A phenylalanine on one of the target's helices, joined by a leucine and a methionine from farther along the chain, gave this binding site its hydrophobic character. The target was a tail assembly chaperone from Gutmannvirinae, or possibly one domain of it, and the binder was an 83-residue minibinder. Structures and binding effects alike were computed, not measured, and may be mistaken.

Target sequence: MSNVVKFNFEKKQDKEIDINGELYNIPMDDESKDKYVIATRNFGQGAKEIAEMNVNLIELSDEEVKALTVKQRGLMSDLIEAVLGKGTFKKMYTLAGKSVNNLMPLAQELLRLISDVSEDQLEEIQNKYLQNGKK

Starting binder: SSDEKKEIAEEIKKEIKELIKSGLDDFDDIVVVIIVILKLENLKFSLIDIIKNDDDDDEEELEELFKEVQKLFLDVVKEIEKQ

In silico complex, binder last:
Amino acid sequence: MSNVVKFNFEKKQDKEIDINGELYNIPMDDESKDKYVIATRNFGQGAKEIAEMNVNLIELSDEEVKALTVKQRGLMSDLIEAVLGKGTFKKMYTLAGKSVNNLMPLAQELLRLISDVSEDQLEEIQNKYLQNGKK
Amino acid sequence: SSDEKKEIAEEIKKEIKELIKSGLDDFDDIVVVIIVILKLENLKFSLIDIIKNDDDDDEEELEELFKEVQKLFLDVVKEIEKQ
């Protein structure tokens, strides 16, 4: 007589994103997740540094706009390559028309994918913080 | 258009205000903050492009709105650093 408990790991932990018809795998093992945490924090630090610089948009010279663009391009390169893999920034940048601004929606989508935050989890996080603010 | 950018800026303000009210204490919260940062940076570059092309007469209003959003973002960063 055998009573067998069936157990299967749910193997599909990795995320996937289709970018202009090409499929990219985003590993979600512990080592990859650690890398994403570091890259996300580094991006946030870089954005903080940019925000602490001069914010008078009307008075920015062309050279200052270039400097902002170069710094943001570097931040985007580091983030995108941490998630999609080494060497992918140049391809994404070209597909975006060589515009850092056009890469920002991609970066947002990558951040959603690596956070392991579902729609339900995002709502739970927001409700948690709204609940605390109500008190 | 400048009307579109005003709407985007107001949405970002709302998102930042909700984050400030709720506090921030783990990685998923940090991810949400970084997504808001990306929306803010997208707005910044769009506004720079409008201002440099001189195709909108609302540029002072857009500048003040962006400064307000930027200030809120810096407040959120301060809350993260406390944790």
């Amino acid at each position: 007589m055998s009573n067998v408990v069936k157990f299967n790991f749910e193997k599909k932990q990795d995320k996937e994103i289709d970018i202009n018809g090409e499929l990219y795998n985003i590993p979600m093992d512990d080592e990859s997740k650690d890398k994403y945490v570091i890259a996300t924090r580094n991006f946030g630090q870089g954005a903080k540094e940019i925000a602490e610089m001069n914010v008078n948009l009307i008075e920015l010279s062309d050279e200052e706009v270039k400097a902002l663009t170069v710094k943001q391009r570097g931040l985007m390169s580091d983030l995108i390559e941490a998630v999609l893999g080494k060497g992918t920034f140049k391809k994404m940048y070209t597909l975006a028309g060589k515009s850092v601004n056009n890469l920002m929606p991609l970066a947002q989508e990558l951040l959603r994918l690596i956070s392991d935050v579902s729609e339900d989890q995002l709502e739970e996080i927001q409700n948690k913080y709204l609940q605390n603010g109500k008190k | 258009s400048s009307d579109e950018k005003k709407e985007i800026a107001e949405e970002i303000k709302k998102e930042i205000k909700e984050l400030i009210k709720s506090g921030l204490d783990d990685f998923d919260d940090i991810v949400v903050v970084i997504i808001v940062i990306l929306k803010l940076e997208n707005l910044k570059f769009s506004l720079i492009d409008i201002i440099k092309n001189d195709d909108d007469d609302d540029e002072e209003e857009l500048e003040e709105l962006f400064k307000e959003v930027q200030k809120l973002f810096l407040d959120v960063v301060k809350e993260i650093e406390k944790q």

The binder's second helix made most of the starting interface. Its I34 and L38 met that phenylalanine, target F43, while its F27 lay against target V37 and T40 and its I48 against target L57. The third helix ran past target K48 and A51. Every change below was made in the binder.

The first mutant combined G23T, V32P and E60T, and predicted binding was weaker than at the start. Binder V32 had only grazed target L122, E60 had grazed target I58, and G23 had no stable partner. The mutant could not be placed reliably. Proline may have disrupted the main binding helix, though its effect was not isolated.

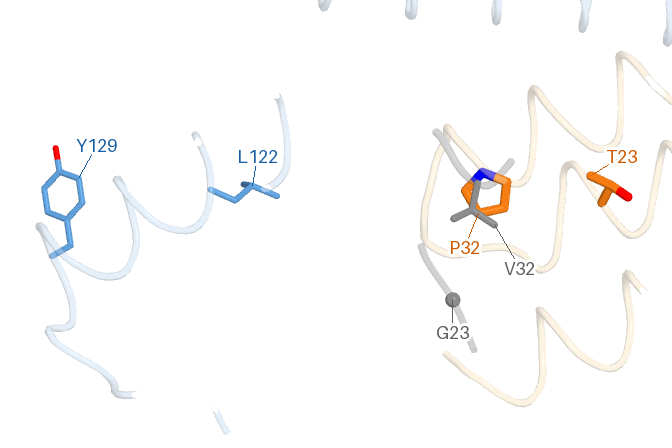
V32P and G23T near target L122 and Y129, with old side chains in gray, new ones in orange and target residues in blue. Only one of the repeated predictions is pictured each time, with dashes for its possible hydrogen bonds; only those that persist from model to model count as bonds in the text.

With I20M and I34V, predicted binding was stronger, and this mutant became the running best. Valine kept the isoleucine's contacts with target T40, F43 and L111, while binder position 20 held no lasting contact either way. Binder K52 lost its salt bridge to target D62. The smaller side chain may have fitted more comfortably, but the contacts did not explain the gain.

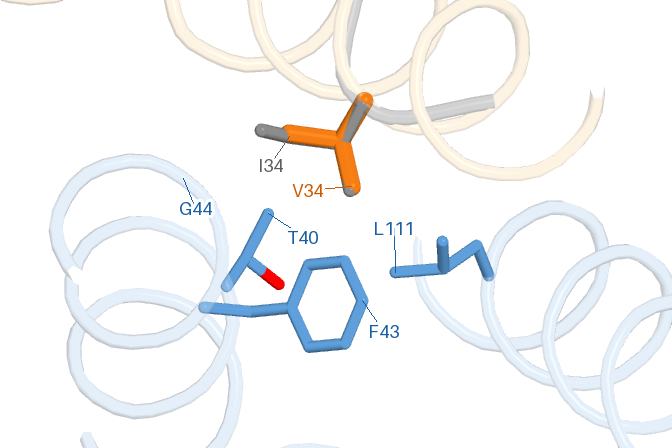
I34V among target T40, F43, G44 and L111.

E18K, E63D and V77T left predicted binding about the same and were not kept. Binder D63 retained a hydrogen bond to the backbone of target L57 but lost the one to I58. Binder T77 still touched target K48, and position 18 had no steady partner. Binder K52 traded packing on target L60 for the D62 salt bridge, so gains and losses may have cancelled.

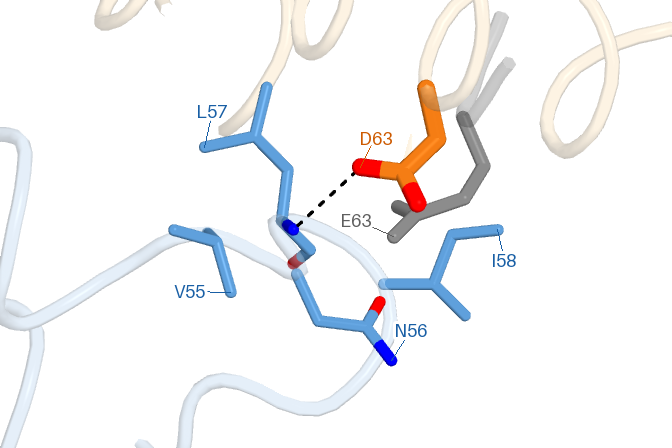
E63D beside target N56, L57 and I58, with the old binder overlaid on the new pose.

Together, K39Y, F45W and I48E were expected to hurt, and no dependable pose emerged. Binder K39 had rested on target Q108, F45 on target L68, T69 and Q72, and I48 on target L57, L60 and V65. Putting a charge into that last, hydrophobic patch was a plausible cause, as was crowding by the two new rings.

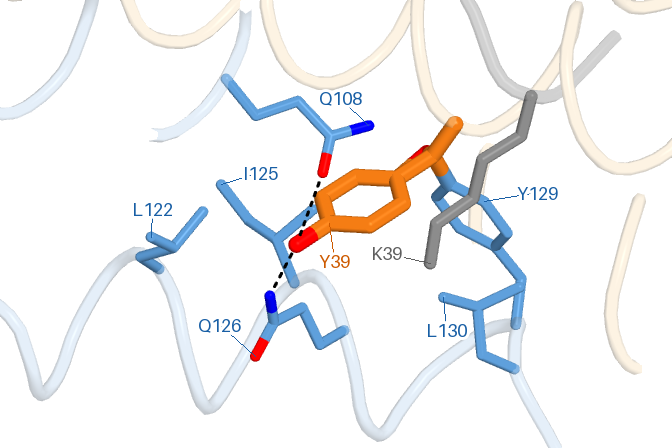
K39Y with target Q108, L122, I125, Q126 and Y129.

E41L alone made predicted binding stronger and joined the running best. The glutamate had lain against target M104, whereas the leucine met target I50. Binder K44 gained a hydrogen bond to the backbone of that isoleucine, although binder F73 left target A47. A nonpolar side chain probably suited these greasy neighbors better than a carboxylate, which is costly to take out of water.

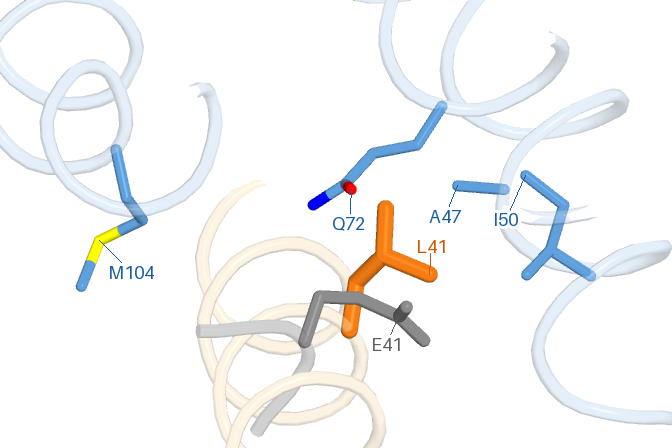
E41L among target A47, I50, Q72 and M104.

Pairing E18D with D28Y gave far weaker predicted binding. In the running best, binder E18 formed a salt bridge with target K128. Binder D28 touched target D116 and V117 and hydrogen-bonded to the D116 backbone despite their like charges. Tyrosine may have been too bulky for that arrangement, but with no reliable pose the cause stayed uncertain.

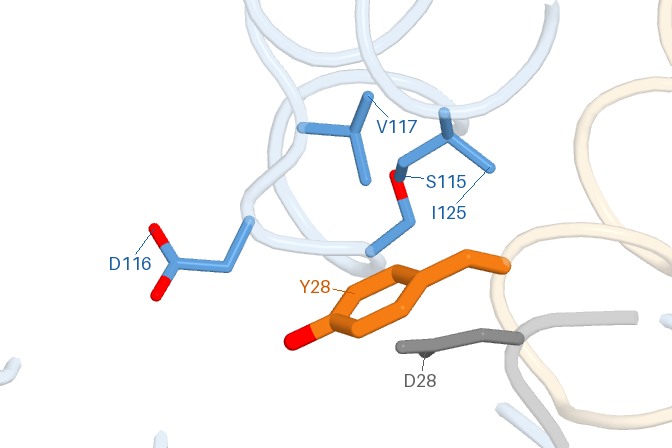
D28Y near target S115, D116, V117 and I125.

The single change I30L made little difference to predicted binding and was set aside. Leucine settled against target T40 and R41, which isoleucine had only brushed. Elsewhere, binder F73 regained target A47 and binder K52 lost target V65. Closer local packing thus brought no clear advantage.

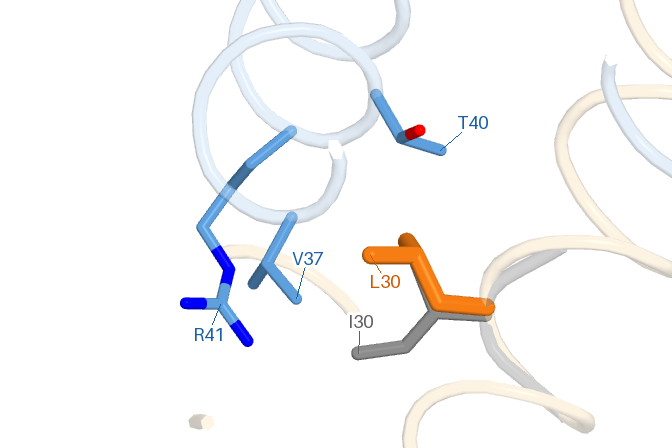
I30L beside target V37, T40 and R41.

D54S was expected neither to help nor to hurt, so the running best stood. Neither side chain at this binder loop position kept contact with the target, which probably explained the tolerance. Binder F73 again picked up target A47.

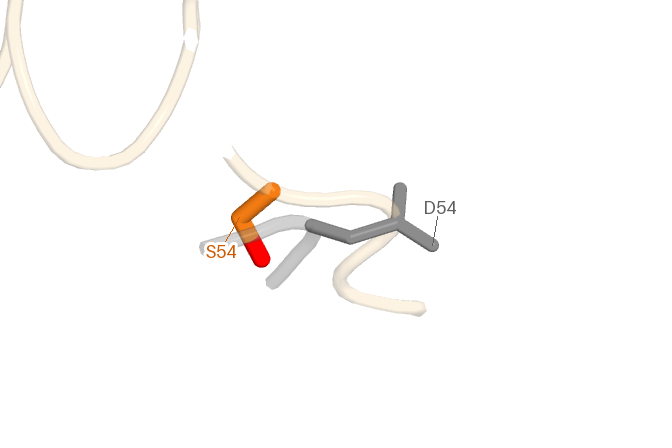
D54S, with the old binder overlaid on the new pose and no target residue near enough to draw.

Predicted binding was weaker for the mutant carrying F27M and K67V. The ring of binder F27 had spanned target V37, T40, I114 and S115, and methionine held none of them. The binder shifted, and its D28 lost hold of target D116. Since binder position 67 had no stable contact before or after, losing the broad, rigid ring was the likelier cause.

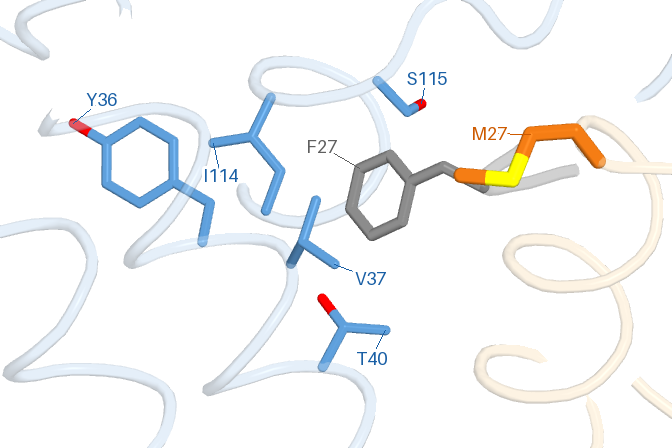
F27M among target Y36, V37, T40, I114 and S115.

I35E and K52Y were expected to hurt badly. Binder E35 formed a salt bridge with target R112, and Y52 hydrogen-bonded to target D62 while still touching V65. However, the isoleucine's packing against target Q108, L111 and L122 disappeared, the pose moved, and binder F27 came away from target V37, T40 and I114. The new polar contacts apparently could not repay the lost packing.

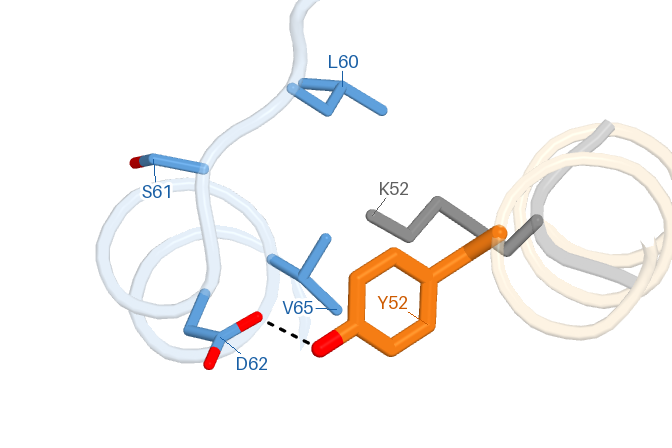
K52Y beside target L60, S61, D62 and V65.

A mutant with E15N, F45I and Q70H had weaker predicted binding. Binder N15 reached target Y129, and H70 hydrogen-bonded to the backbone of target A51 and N54, where both original residues had made only glancing contacts. Binder I45 kept target Q72 but lost the phenylalanine's contacts with target I50 and L68. That loss may have outweighed the additions.

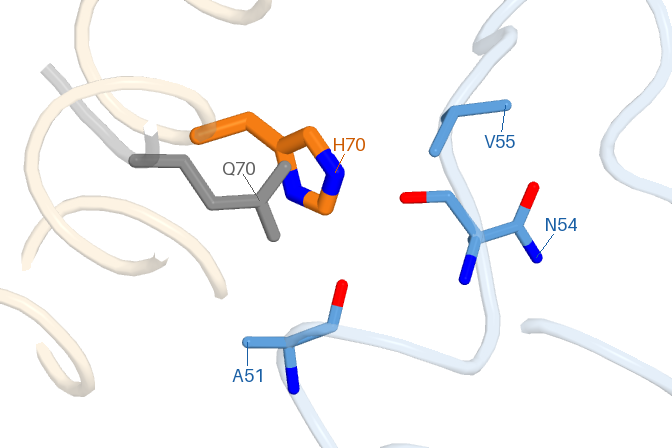
Q70H near target A51, N54 and V55, with the old binder overlaid on the new pose.

Combining K44A with F45I also weakened predicted binding. Alanine could not make the lysine's hydrogen bonds to the backbone of target I50 and M53, and binder I45 again held only target Q72. Binder L41 gained target Q72, while binder I48 lost target V65. Either change could have been responsible.

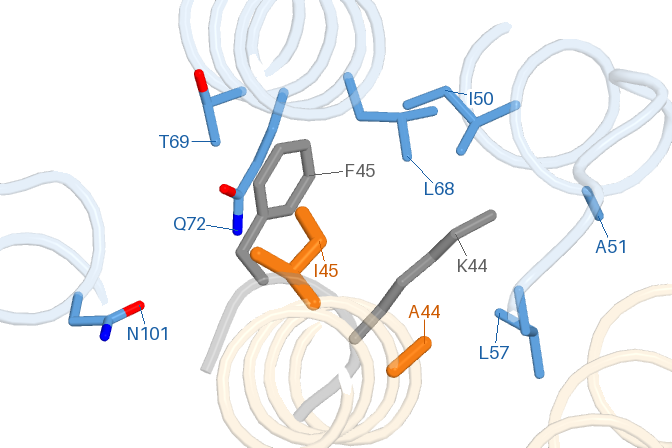
F45I and K44A with target I50, A51, L68 and Q72.

For I37V, L47P and K67V, predicted binding was far weaker, and the binder had no trustworthy placement. Its I37 had packed against target A47, its L47 had skimmed target L57, and its K67 had no regular partner. With so little direct contact at stake, a proline distorting the second helix was the leading suspect.

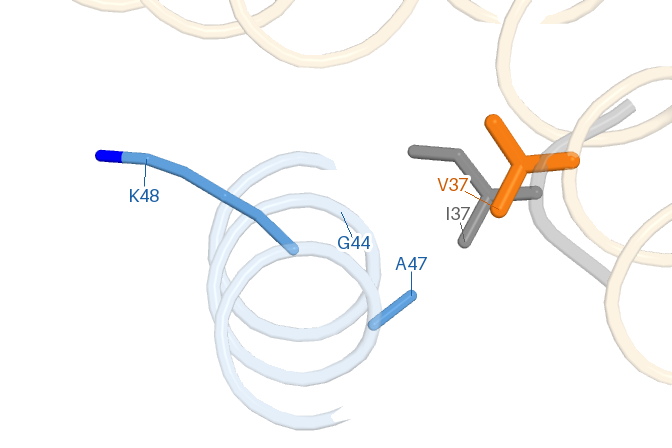
I37V near target G44, A47 and K48.

The changes E18D, F27H and V31A were expected to hurt greatly. Binder V31 had nestled against target L111, S115 and V117, next to the patch covered by binder F27. A more polar ring and a smaller neighbor could have loosened this whole end, and shortening binder E18 may have disturbed its salt bridge to target K128. The pose was too uncertain to tell.

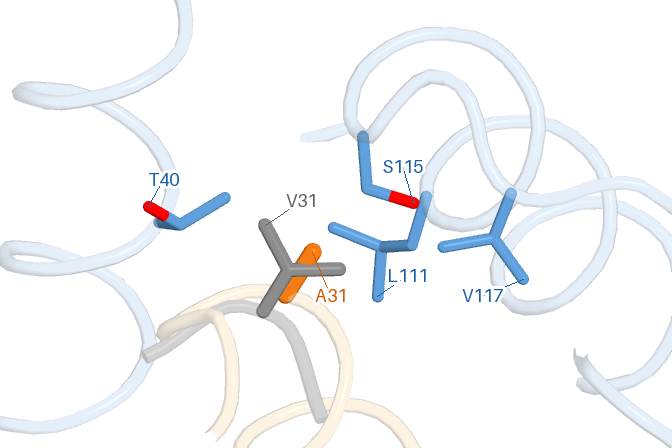
V31A among target T40, L111, S115 and V117.

K6A, L38M and F45I gave stronger predicted binding, and all three entered the running best. Binder M38 kept target F43, M104 and A107, gave up Q108 and reached target M76. Binder I45 now touched target L68 as well as Q72, while position 6 remained without steady contact. Binder L41 also gained target Q72, and binder N42 hydrogen-bonded to target Q72 and N101. The longer, flexible methionine may have let the helix settle so that isoleucine fitted at 45, but no mutant isolated it.

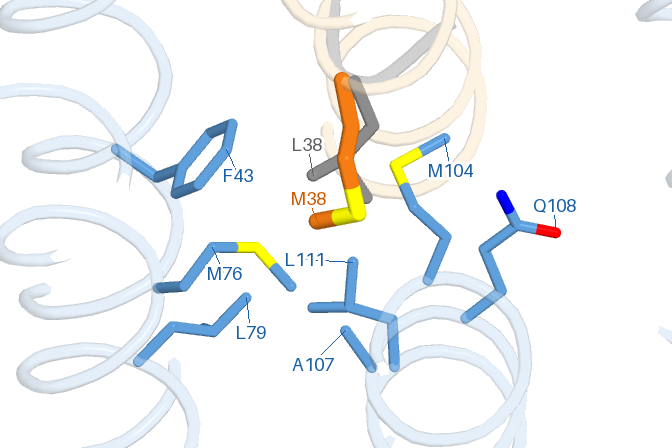
L38M among target F43, M76, M104, A107 and Q108.

With K13F, S46N and E81A, predicted binding became far weaker. Binder A81 still touched target K48 but lost the salt bridge, along with an unfavorable closeness to target E52. Binder N46 only brushed target N101, and F13 found no partner. Binder K44 and Q70 lost hydrogen bonds to the target backbone, and I45 left target L68, so the cost seemed spread across the interface.

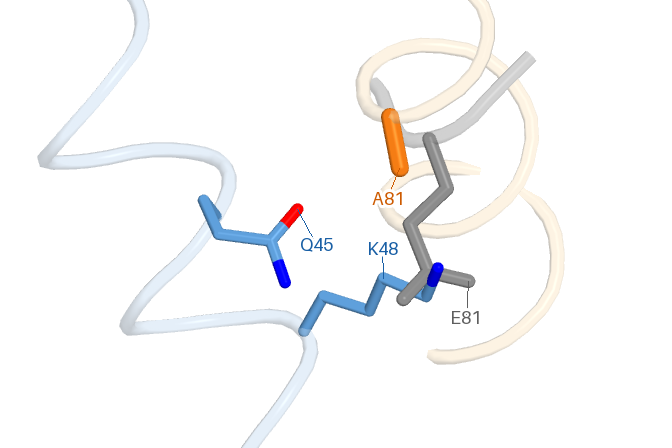
E81A near target Q45 and K48, with the old binder overlaid on the new pose.

G23P, I30L and K71Q were expected to help and were carried forward. Binder L30 added target T40 to the isoleucine's contact with R41, while positions 23 and 71 had no lasting contacts. I30L alone had been neutral in an earlier background, so it could not simply take the credit. This proline sat in a loop, which it may have usefully stiffened.

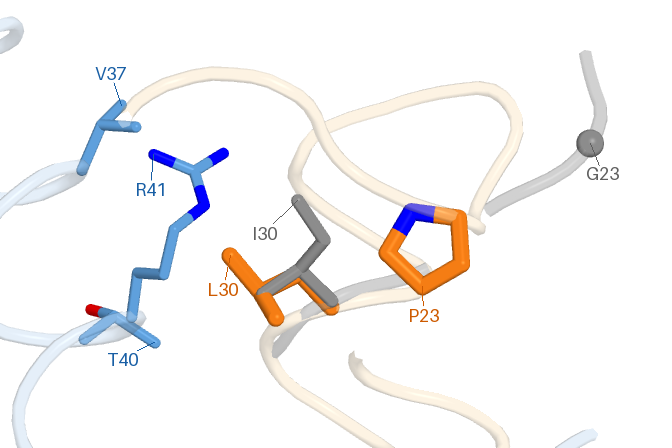
I30L and G23P with target V37, T40 and R41.

That mutant was the overall best, with far stronger predicted binding than the start. It carried K6A, I20M, G23P, I30L, I34V, L38M, E41L, F45I and K71Q.

Final binder: SSDEKAEIAEEIKKEIKELMKSPLDDFDDLVVVVIVIMKLLNLKISLIDIIKNDDDDDEEELEELFKEVQQLFLDVVKEIEKQ

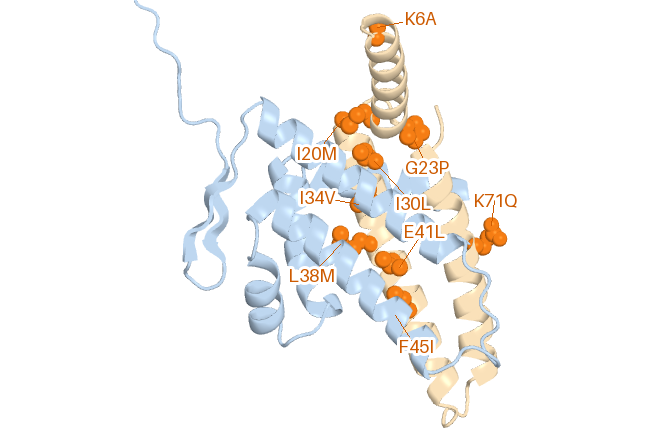
The whole final complex, with the target in pale blue, the binder in pale orange and side chains that differ from the start as orange spheres.

The predictions favored a long hydrophobic face on the binder's second helix. At one end, phenylalanine at 27 bridged target V37 and I114, and branched aliphatic residues at 31, 34 and 35 surrounded target L111. In the middle, methionine at 38 reached target F43 and M76, and leucine at 41, the only improvement shown by a lone change, met target I50. Farther along, the favored designs had phenylalanine or isoleucine at 45 touching target L68, and isoleucine at 48 against target L57 and L60.

Around that face, the best design kept polar side chains: binder D28 and K44 bonded to the target backbone, N42 to target Q72 and N101, and E81 to target K48. The predictions disfavored mutants with proline inside the second helix, acidic residues at 35, 41 or 48, tyrosine at 28, or smaller side chains at 27, 31, 44 or 81, though most of these were seen only alongside other changes. New hydrogen bonds and salt bridges did not appear to compensate when hydrophobic packing was lost.